# Designing a minibinder for holo-[acyl-carrier-protein] synthase

The binder covers a largely hydrophobic β-sheet face, bordered by polar and charged loops, on holo-[acyl-carrier-protein] synthase from the Terrabacteria group. It is a helical minibinder of 71 residues with an acidic tail.

The target sequence, which may be one domain of the protein: MQQVGIDIEEISRFENKTIENDSHFLNKIYTENELDYCFSNAQPARHLAARFCAKEAVVKALSNILNKNLSYSQIEILRRENGSPYVNLIGCEENIAIALSLSHDKDKAIAFVIANKL

The starting binder: SEAELASIRKILDGLEALIKKNFPRPKAQAGILKNLELFSAQALSLDVEKERAEAESGEDSDENKEPDDDQ

In silico complex, binder last:
Amino acid sequence: MQQVGIDIEEISRFENKTIENDSHFLNKIYTENELDYCFSNAQPARHLAARFCAKEAVVKALSNILNKNLSYSQIEILRRENGSPYVNLIGCEENIAIALSLSHDKDKAIAFVIANKL
Amino acid sequence: SEAELASIRKILDGLEALIKKNFPRPKAQAGILKNLELFSAQALSLDVEKERAEAESGEDSDENKEPDDDQ
Repeated sequence: MQQVGIDIEEISRFENKTIENDSHFLNKIYTENELDYCFSNAQPARHLAARFCAKEAVVKALSNILNKNLSYSQIEILRRENGSPYVNLIGCEENIAIALSLSHDKDKAIAFVIANKL
Repeated sequence: SEAELASIRKILDGLEALIKKNFPRPKAQAGILKNLELFSAQALSLDVEKERAEAESGEDSDENKEPDDDQ
């Protein structure tokens, strides 16, 4: 049975974040792999917002599948070789299929998630 | 089930309105609506084994490969 999660996030929430000044905030939400990727880009804010948006959508989709909530750092948003995003669930033993769609304009990101317990 | 499909269809229809409200810029809106249509078609097929890889591949659109992803 499919579960759906949706989220929209303002990119401005993540403007001017730096590893040096905001490490406590960033490490609560993102993995090292995610931070390495986001801050390797000229405009980290859009990538940070997109990943937060995806994590929120995943939490919403999983709320009826899992008996506990995963932390944001357990929901890792990675890129395939072709650049498309996918979800890696860290420390989750459940067999869950997750599809992620991620889009944005210059102000906001939107994420769509469909999850199925296998 | 037909009830689950109807419920998902209703949620997806509501998303078009949400997208139009939150993404008023025409080029971005059109791209997001197209992406939603492709994603919805995959979701409505409902074969979990088949859909998982294909749905994730559907997100490899130009939206994820922006020029700025680059630097």

All structures and binding changes here are a computational model's predictions rather than experimental observations. Each round compares one mutation of the binder with the parent, meaning the best design so far.

## 1. Alanine in place of Phe23

Alanine in place of Phe23 is predicted to weaken binding, so the starting design remains the parent. From the loop after helix 1, the phenylalanine rests against target Ile8, Asp105, Lys108 and Ile110. With alanine, the model cannot place the binder reliably, which suggests that the ring is an anchor a methyl group cannot replace.

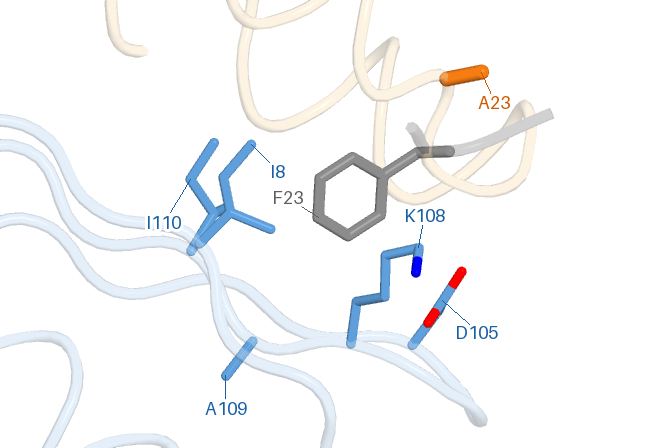
Alanine (orange) in place of Phe23 (gray), with target Ile8, Asp105, Lys108, Ala109 and Ile110 in blue. In every panel, a dashed line is a polar contact in that particular model; the text goes by what most predictions agree on, which may be fewer bonds.

## 2. Glutamate in place of Gln71

Glutamate in place of Gln71, the last residue, is predicted to be harmless but no help, and is not kept. Glutamine has no stable partner, and glutamate only grazes target Asp105 and Lys106, whose opposite charges may offset each other. The binder shifts and its Phe39 leaves target Val113 without apparent cost.

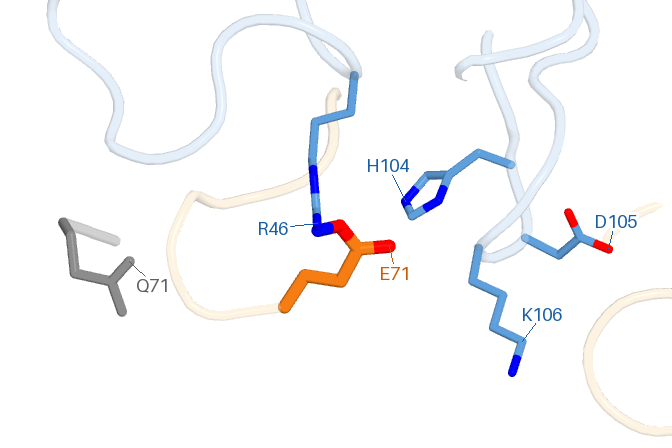
Glutamate in place of Gln71 near target Arg46, His104, Asp105 and Lys106, with the old binder overlaid on the new pose.

## 3. Glycine in place of Asp60

Glycine in place of Asp60 leaves predicted affinity about the same, and the parent stands. Neither residue holds the target from this tail position. Binder Glu66 picks up a hydrogen bond to target His47, with no evident benefit.

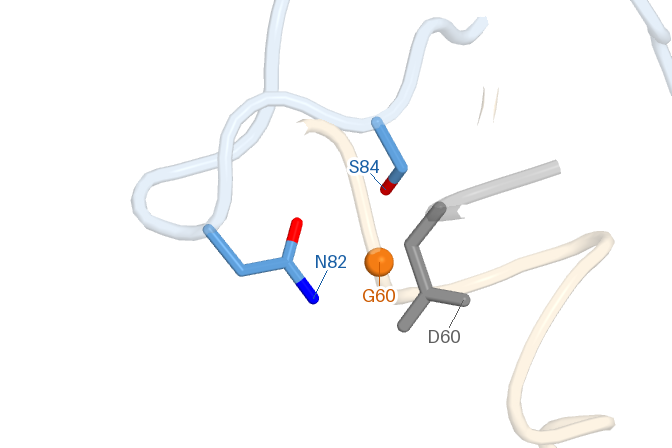
Glycine in place of Asp60, with target Asn82 and Ser84.

## 4. Methionine in place of Ile11

Methionine in place of Ile11, in helix 1, is predicted to be neutral and is not carried forward. Both side chains lie against target Val4, so a flexible hydrophobic chain seems to serve as well as a branched one. Binder Arg25 also parts from the similarly charged target Lys106, losing some packing along with a possible repulsion.

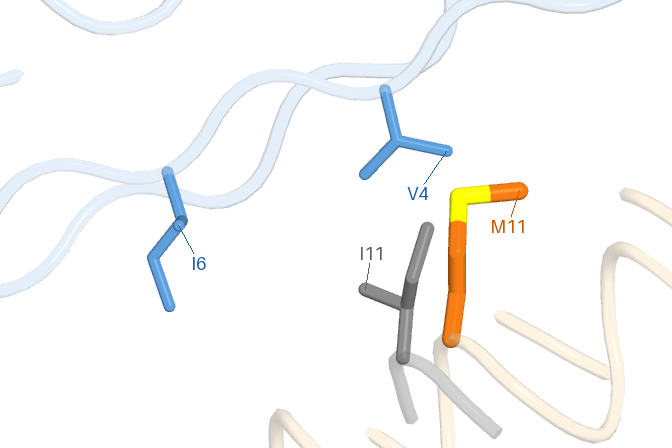
Methionine in place of Ile11, beside target Val4 and Ile6.

## 5. Proline in place of Val48

With proline in place of Val48, predicted binding is essentially unchanged, so valine stays. Valine has no lasting contact in this parent, while proline meets target Asn116 in a shifted pose. Proline often disrupts helices, but is probably tolerated here because it sits near the start of helix 3.

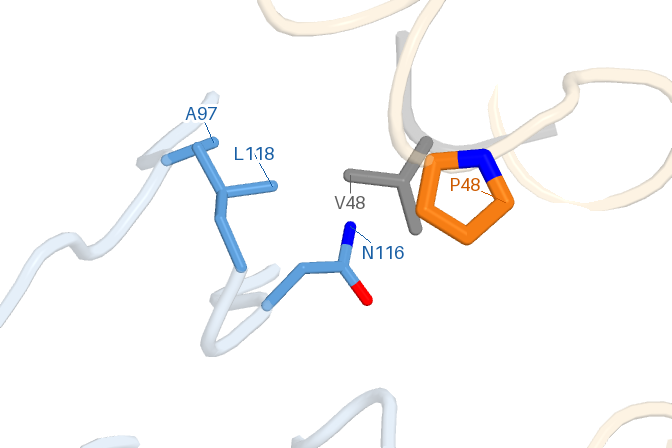
Proline in place of Val48, with target Ala97, Asn116 and Leu118.

## 6. Serine in place of Lys65

Serine in place of Lys65 is predicted to be harmless, though it does not displace the parent. The tail lysine donates a hydrogen bond to the backbone of target Asn82, and serine makes no replacement. An exposed bond from a flexible segment competes with water and may be worth little.

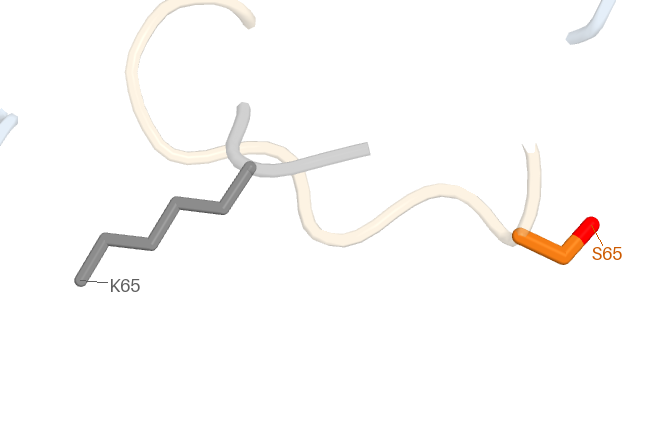
Serine in place of Lys65, with the old binder overlaid on the new pose and no target residue close enough to draw.

## 7. Glycine in place of Leu15

Glycine in place of Leu15 is predicted to strengthen binding, and this variant becomes the parent. Leucine reaches from helix 1 to target Ile6 and Phe112, whereas glycine only brushes that isoleucine. As the binder resettles, its Ile8 meets target Gln3, its Ile11 meets target Ile6, and its Ile19 meets target Ile110. Binder Leu18, Ala28 and Phe39 give up some packing.

Glycine usually costs both hydrophobic burial and helix stability. A plausible reading is that removing the bulk lets neighboring side chains fit the sheet better.

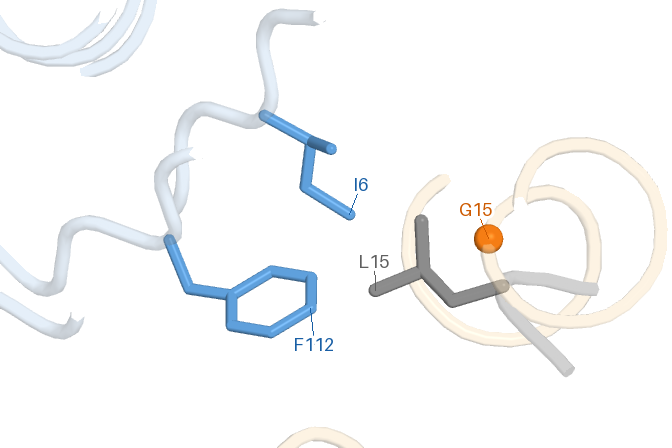
Glycine in place of Leu15, with target Ile6 and Phe112.

## 8. Methionine in place of Ile32

Methionine in place of Ile32 brings a predicted loss and is dropped. This helix 2 isoleucine touches target Ser103, Ile110 and Phe112; methionine trades the phenylalanine for target His104. Contacts also rearrange elsewhere, with binder Phe39 leaving target Val4 for Ala99 and Ser101. The compact, branched side chain probably suits this hydrophobic patch better than a longer, more mobile one.

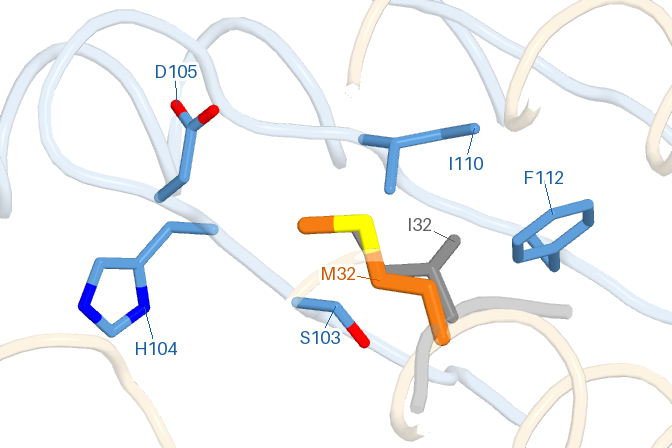
Methionine in place of Ile32, among target Ser103, His104, Asp105, Ile110 and Phe112.

## 9. Serine in place of Asp69

Serine in place of Asp69 has no appreciable predicted effect, and the parent is retained. Aspartate only skims target His47 and serine finds no regular partner, so this tail position seems to have little to lose.

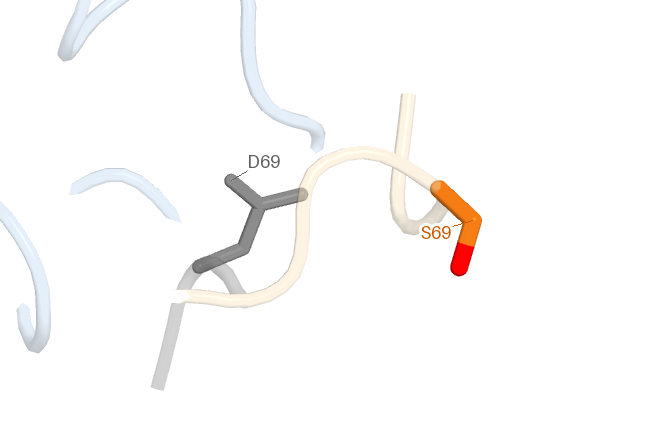
Serine in place of Asp69, with the old binder overlaid on the new pose and no target residue within drawing range.

## 10. Methionine in place of Asp70

Methionine in place of Asp70 is predicted to be neutral and is set aside. A glancing contact with target Arg46 gives way to equally light ones with target Tyr37, His47 and Ala50. In the shifted pose, binder Asp69 hydrogen-bonds to target His104, while binder Ile8 and Phe39 lose target Gln3 and Val4, respectively. These changes may cancel out.

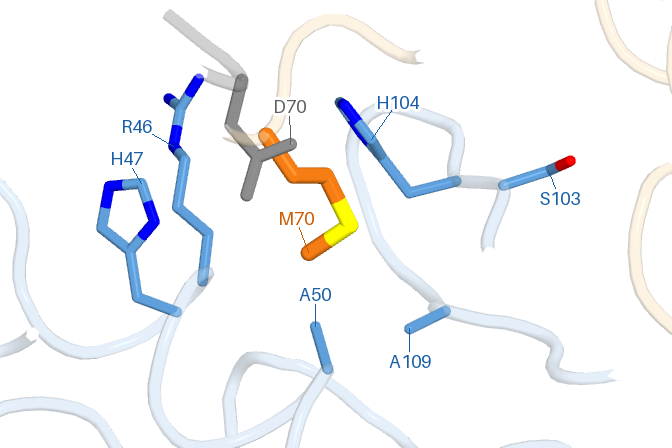
Methionine in place of Asp70, with target residues including Arg46, His47, Ala50 and His104.

## 11. Phenylalanine in place of Leu18

Phenylalanine in place of Leu18 is predicted to be very harmful, so leucine stays. This helix 1 leucine lies just within reach of target Ile8, and with phenylalanine the model finds no dependable binding arrangement. The rigid ring may crowd the interface or the binder's own fold, but there are no contacts to confirm either idea.

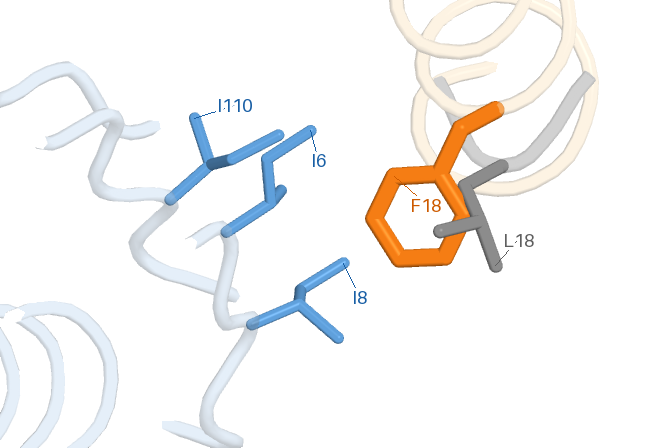
Phenylalanine in place of Leu18, with target Ile6, Ile8 and Ile110.

## 12. Methionine in place of Glu51

With methionine in place of Glu51, predicted affinity increases, and the mutation joins Gly15 in the parent. Neither side chain consistently touches the target from helix 3 at this stage, and the contact gained is a distant one, between binder Ala28 and target Asp105. The local contacts do not explain this result.

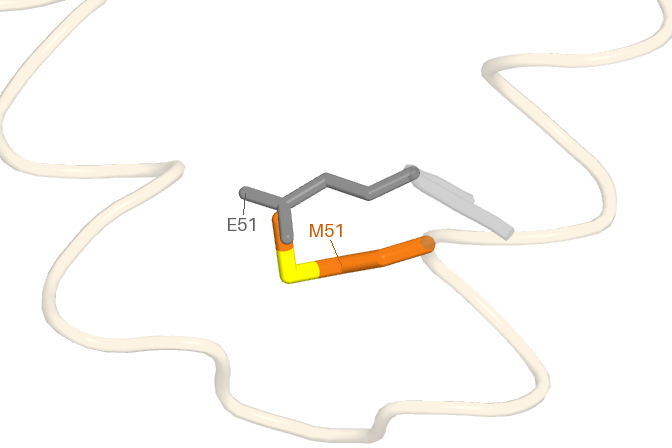
Methionine in place of Glu51, with no target residue near enough to show.

## 13. Methionine in place of Phe39

Methionine in place of Phe39 is predicted to diminish binding and is rejected. The helix 2 ring sits on target Val4, Phe112, Val113 and Ile114. Methionine keeps target Phe112 and Ile114 but otherwise turns toward Ala99, Leu100 and Ser101. The binder moves, and among other changes its Ile8 and Ile19 lose target Val4 and Ile110, respectively. Hydrophobicity alone seems insufficient here, and the broad, flat ring probably helps set the pose.

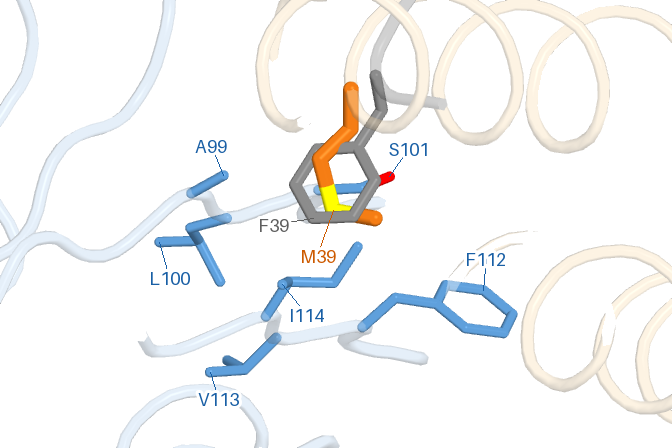
Methionine in place of Phe39 near target Ala99, Ser101, Phe112 and Ile114, with the old binder overlaid on the new pose.

## 14. Histidine in place of Phe39

Histidine in place of Phe39 gives a large predicted loss, and phenylalanine is retained. Histidine touches the same target residues as methionine did, again missing Val4 and Val113 in a shifted pose. Target Ile114 gains binder Met51 and loses binder Gln42. A smaller, polar ring is probably costly to bury here, so the site appears to need both size and nonpolar character.

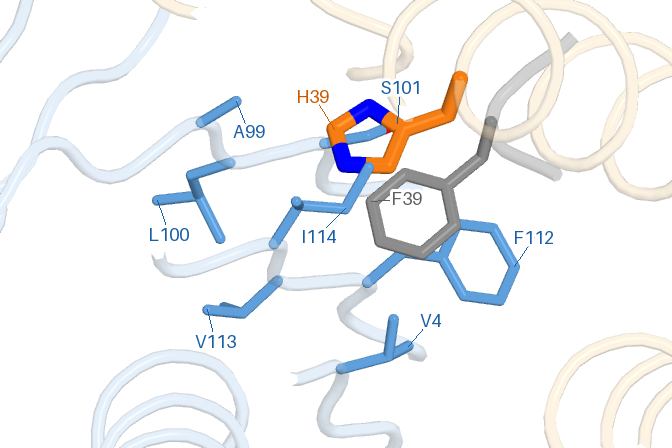
Histidine in place of Phe39, with target residues including Val4, Ala99, Phe112 and Ile114.

## 15. Tyrosine in place of Glu54

Tyrosine in place of Glu54 is predicted to boost binding greatly, and it enters the parent alongside Gly15 and Met51. Glutamate has no stable contact, whereas tyrosine lies over target Ala99, whose small nonpolar side chain leaves room for a ring.

The pose adjusts so that binder Leu46 reaches target Gln2 and binder Val48 reaches target Asn116 and Leu118, while binder Glu4 and Gln42 lose target Met1 and Ile114, respectively. The benefit likely comes from drawing helix 3 onto the sheet as well as from the ring itself.

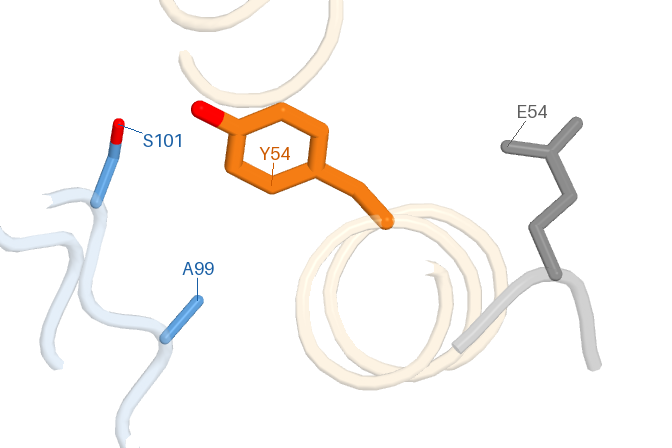
Tyrosine in place of Glu54 beside target Ala99 and Ser101, with the old binder overlaid on the new pose.

## 16. Arginine in place of Gly31

Arginine in place of Gly31 is predicted to be harmless, with no gain to carry forward. Where glycine has no steady contact, arginine extends from helix 2 to hydrogen-bond with the backbone of target His104. Losses elsewhere may offset this, including binder Asn22's backbone hydrogen bond to target Lys108 and binder Glu66's salt bridge with target Arg46.

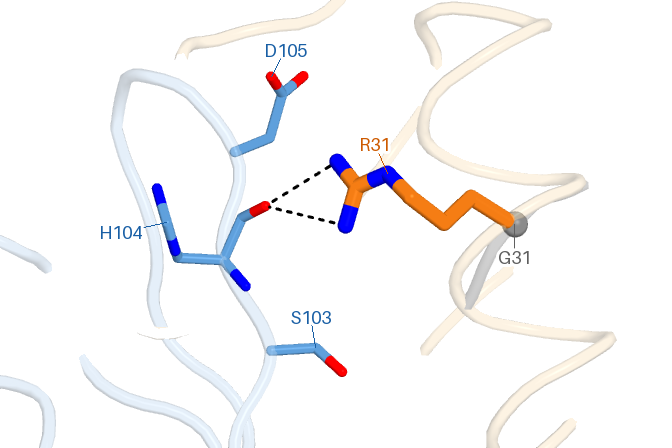
Arginine in place of Gly31, with target Ser103, His104 and Asp105.

## 17. Methionine in place of Phe39, alongside Tyr54

With methionine in place of Phe39 in the current parent, predicted affinity decreases sharply, and the mutation is discarded. As in round 13, the side chain exchanges target Val4 and Val113 for Ala99, Leu100 and Ser101. The binder shifts, separating its Ser7 from target Gln3, its Ile19 from target Ile110, and its Phe23 from target Ile8. Binder Tyr54 evidently cannot make up for the missing ring.

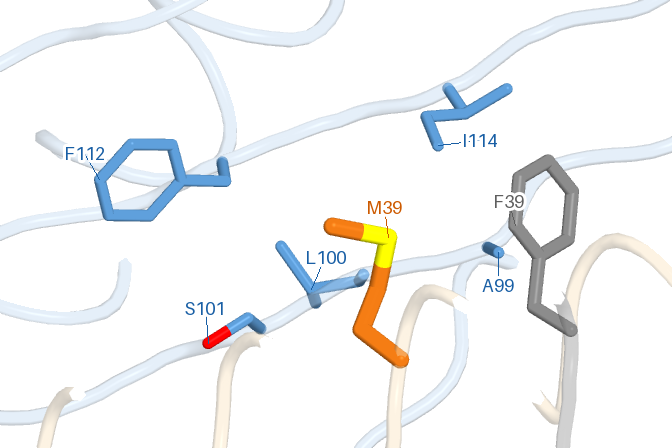
Methionine in place of Phe39 among target Ala99, Leu100, Ser101, Phe112 and Ile114, with the old binder overlaid on the new pose.

## 18. Threonine in place of Ala43

Threonine in place of Ala43 is predicted to weaken binding severely, so the parent stands. Both residues touch target Ile114 from helix 2, but alanine's backbone hydrogen bond to target Gln2 disappears. So do the bonds from binder Glu4 and Ser7 to target Gln2 and Gln3. A new salt bridge between binder Arg25 and target Asp107 does not compensate. The branched side chain may be too bulky for this close approach to the target's first strand.

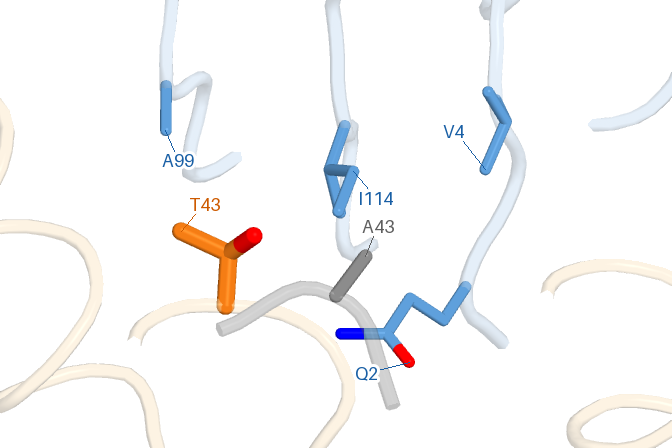
Threonine in place of Ala43, with target Gln2, Val4, Ala99 and Ile114.

## 19. Isoleucine in place of Tyr54

Isoleucine in place of Tyr54 produces a large predicted loss, and tyrosine stays. Tyrosine covers target Ala99, while isoleucine only grazes it and target Arg80. In the altered pose, binder Ala55 also leaves target Ala99 and binder Phe39 leaves target Val4, and new tail contacts do not rescue the design. Since glutamate and isoleucine both rank far below tyrosine, the ring's reach and flat surface probably matter more than simply removing a charge.

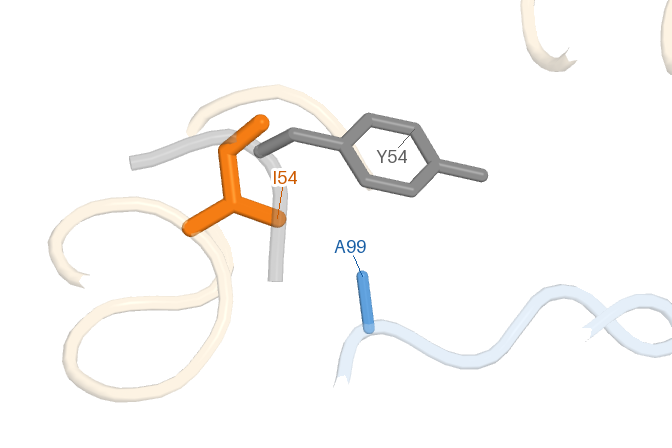
Isoleucine in place of Tyr54 beside target Ala99, with the old binder overlaid on the new pose.

## The best design and what the target wants

The best design comes from round 15 and is predicted to bind far more strongly than the start. It has glycine in place of Leu15, methionine in place of Glu51 and tyrosine in place of Glu54, and its interface is modelled with confidence.

Its sequence: SEAELASIRKILDGGEALIKKNFPRPKAQAGILKNLELFSAQALSLDVEKMRAYAESGEDSDENKEPDDDQ

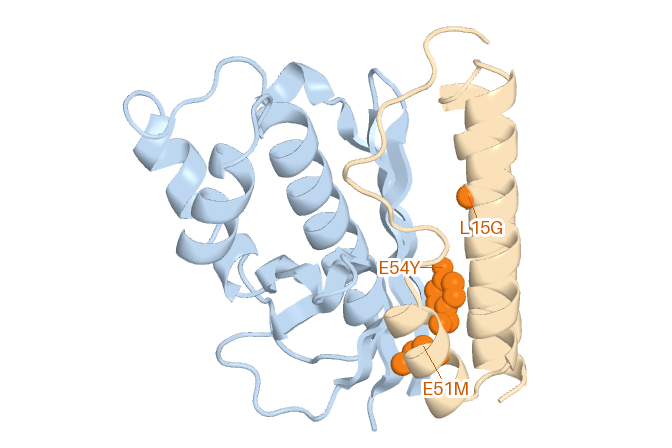
The final complex, with the target in pale blue, the binder in pale orange and the side chains that differ from the start as orange spheres.

The predictions favor aromatic side chains spread across the sheet: binder Phe23 by target Ile8 and Ile110, binder Phe39 on the patch around target Phe112 and Ile114, and binder Tyr54 over target Ala99. Between them, they favor isoleucine at binder position 32 and small residues at 15 and 43. Methionine is preferred to glutamate at 51, and in the final model it lies against target Ala97, Ala99, Ile114 and Asn116. Binder position 11 accepts either isoleucine or methionine.

The predictions argue against trading those rings for smaller side chains, putting phenylalanine at 18, or adding a branch at 43. Although the tail makes hydrogen bonds and salt bridges in the final model, none of the mutations tried there appreciably changes predicted affinity. What the model favors most is a close nonpolar fit to the sheet, with small residues where they seem to let the helices settle.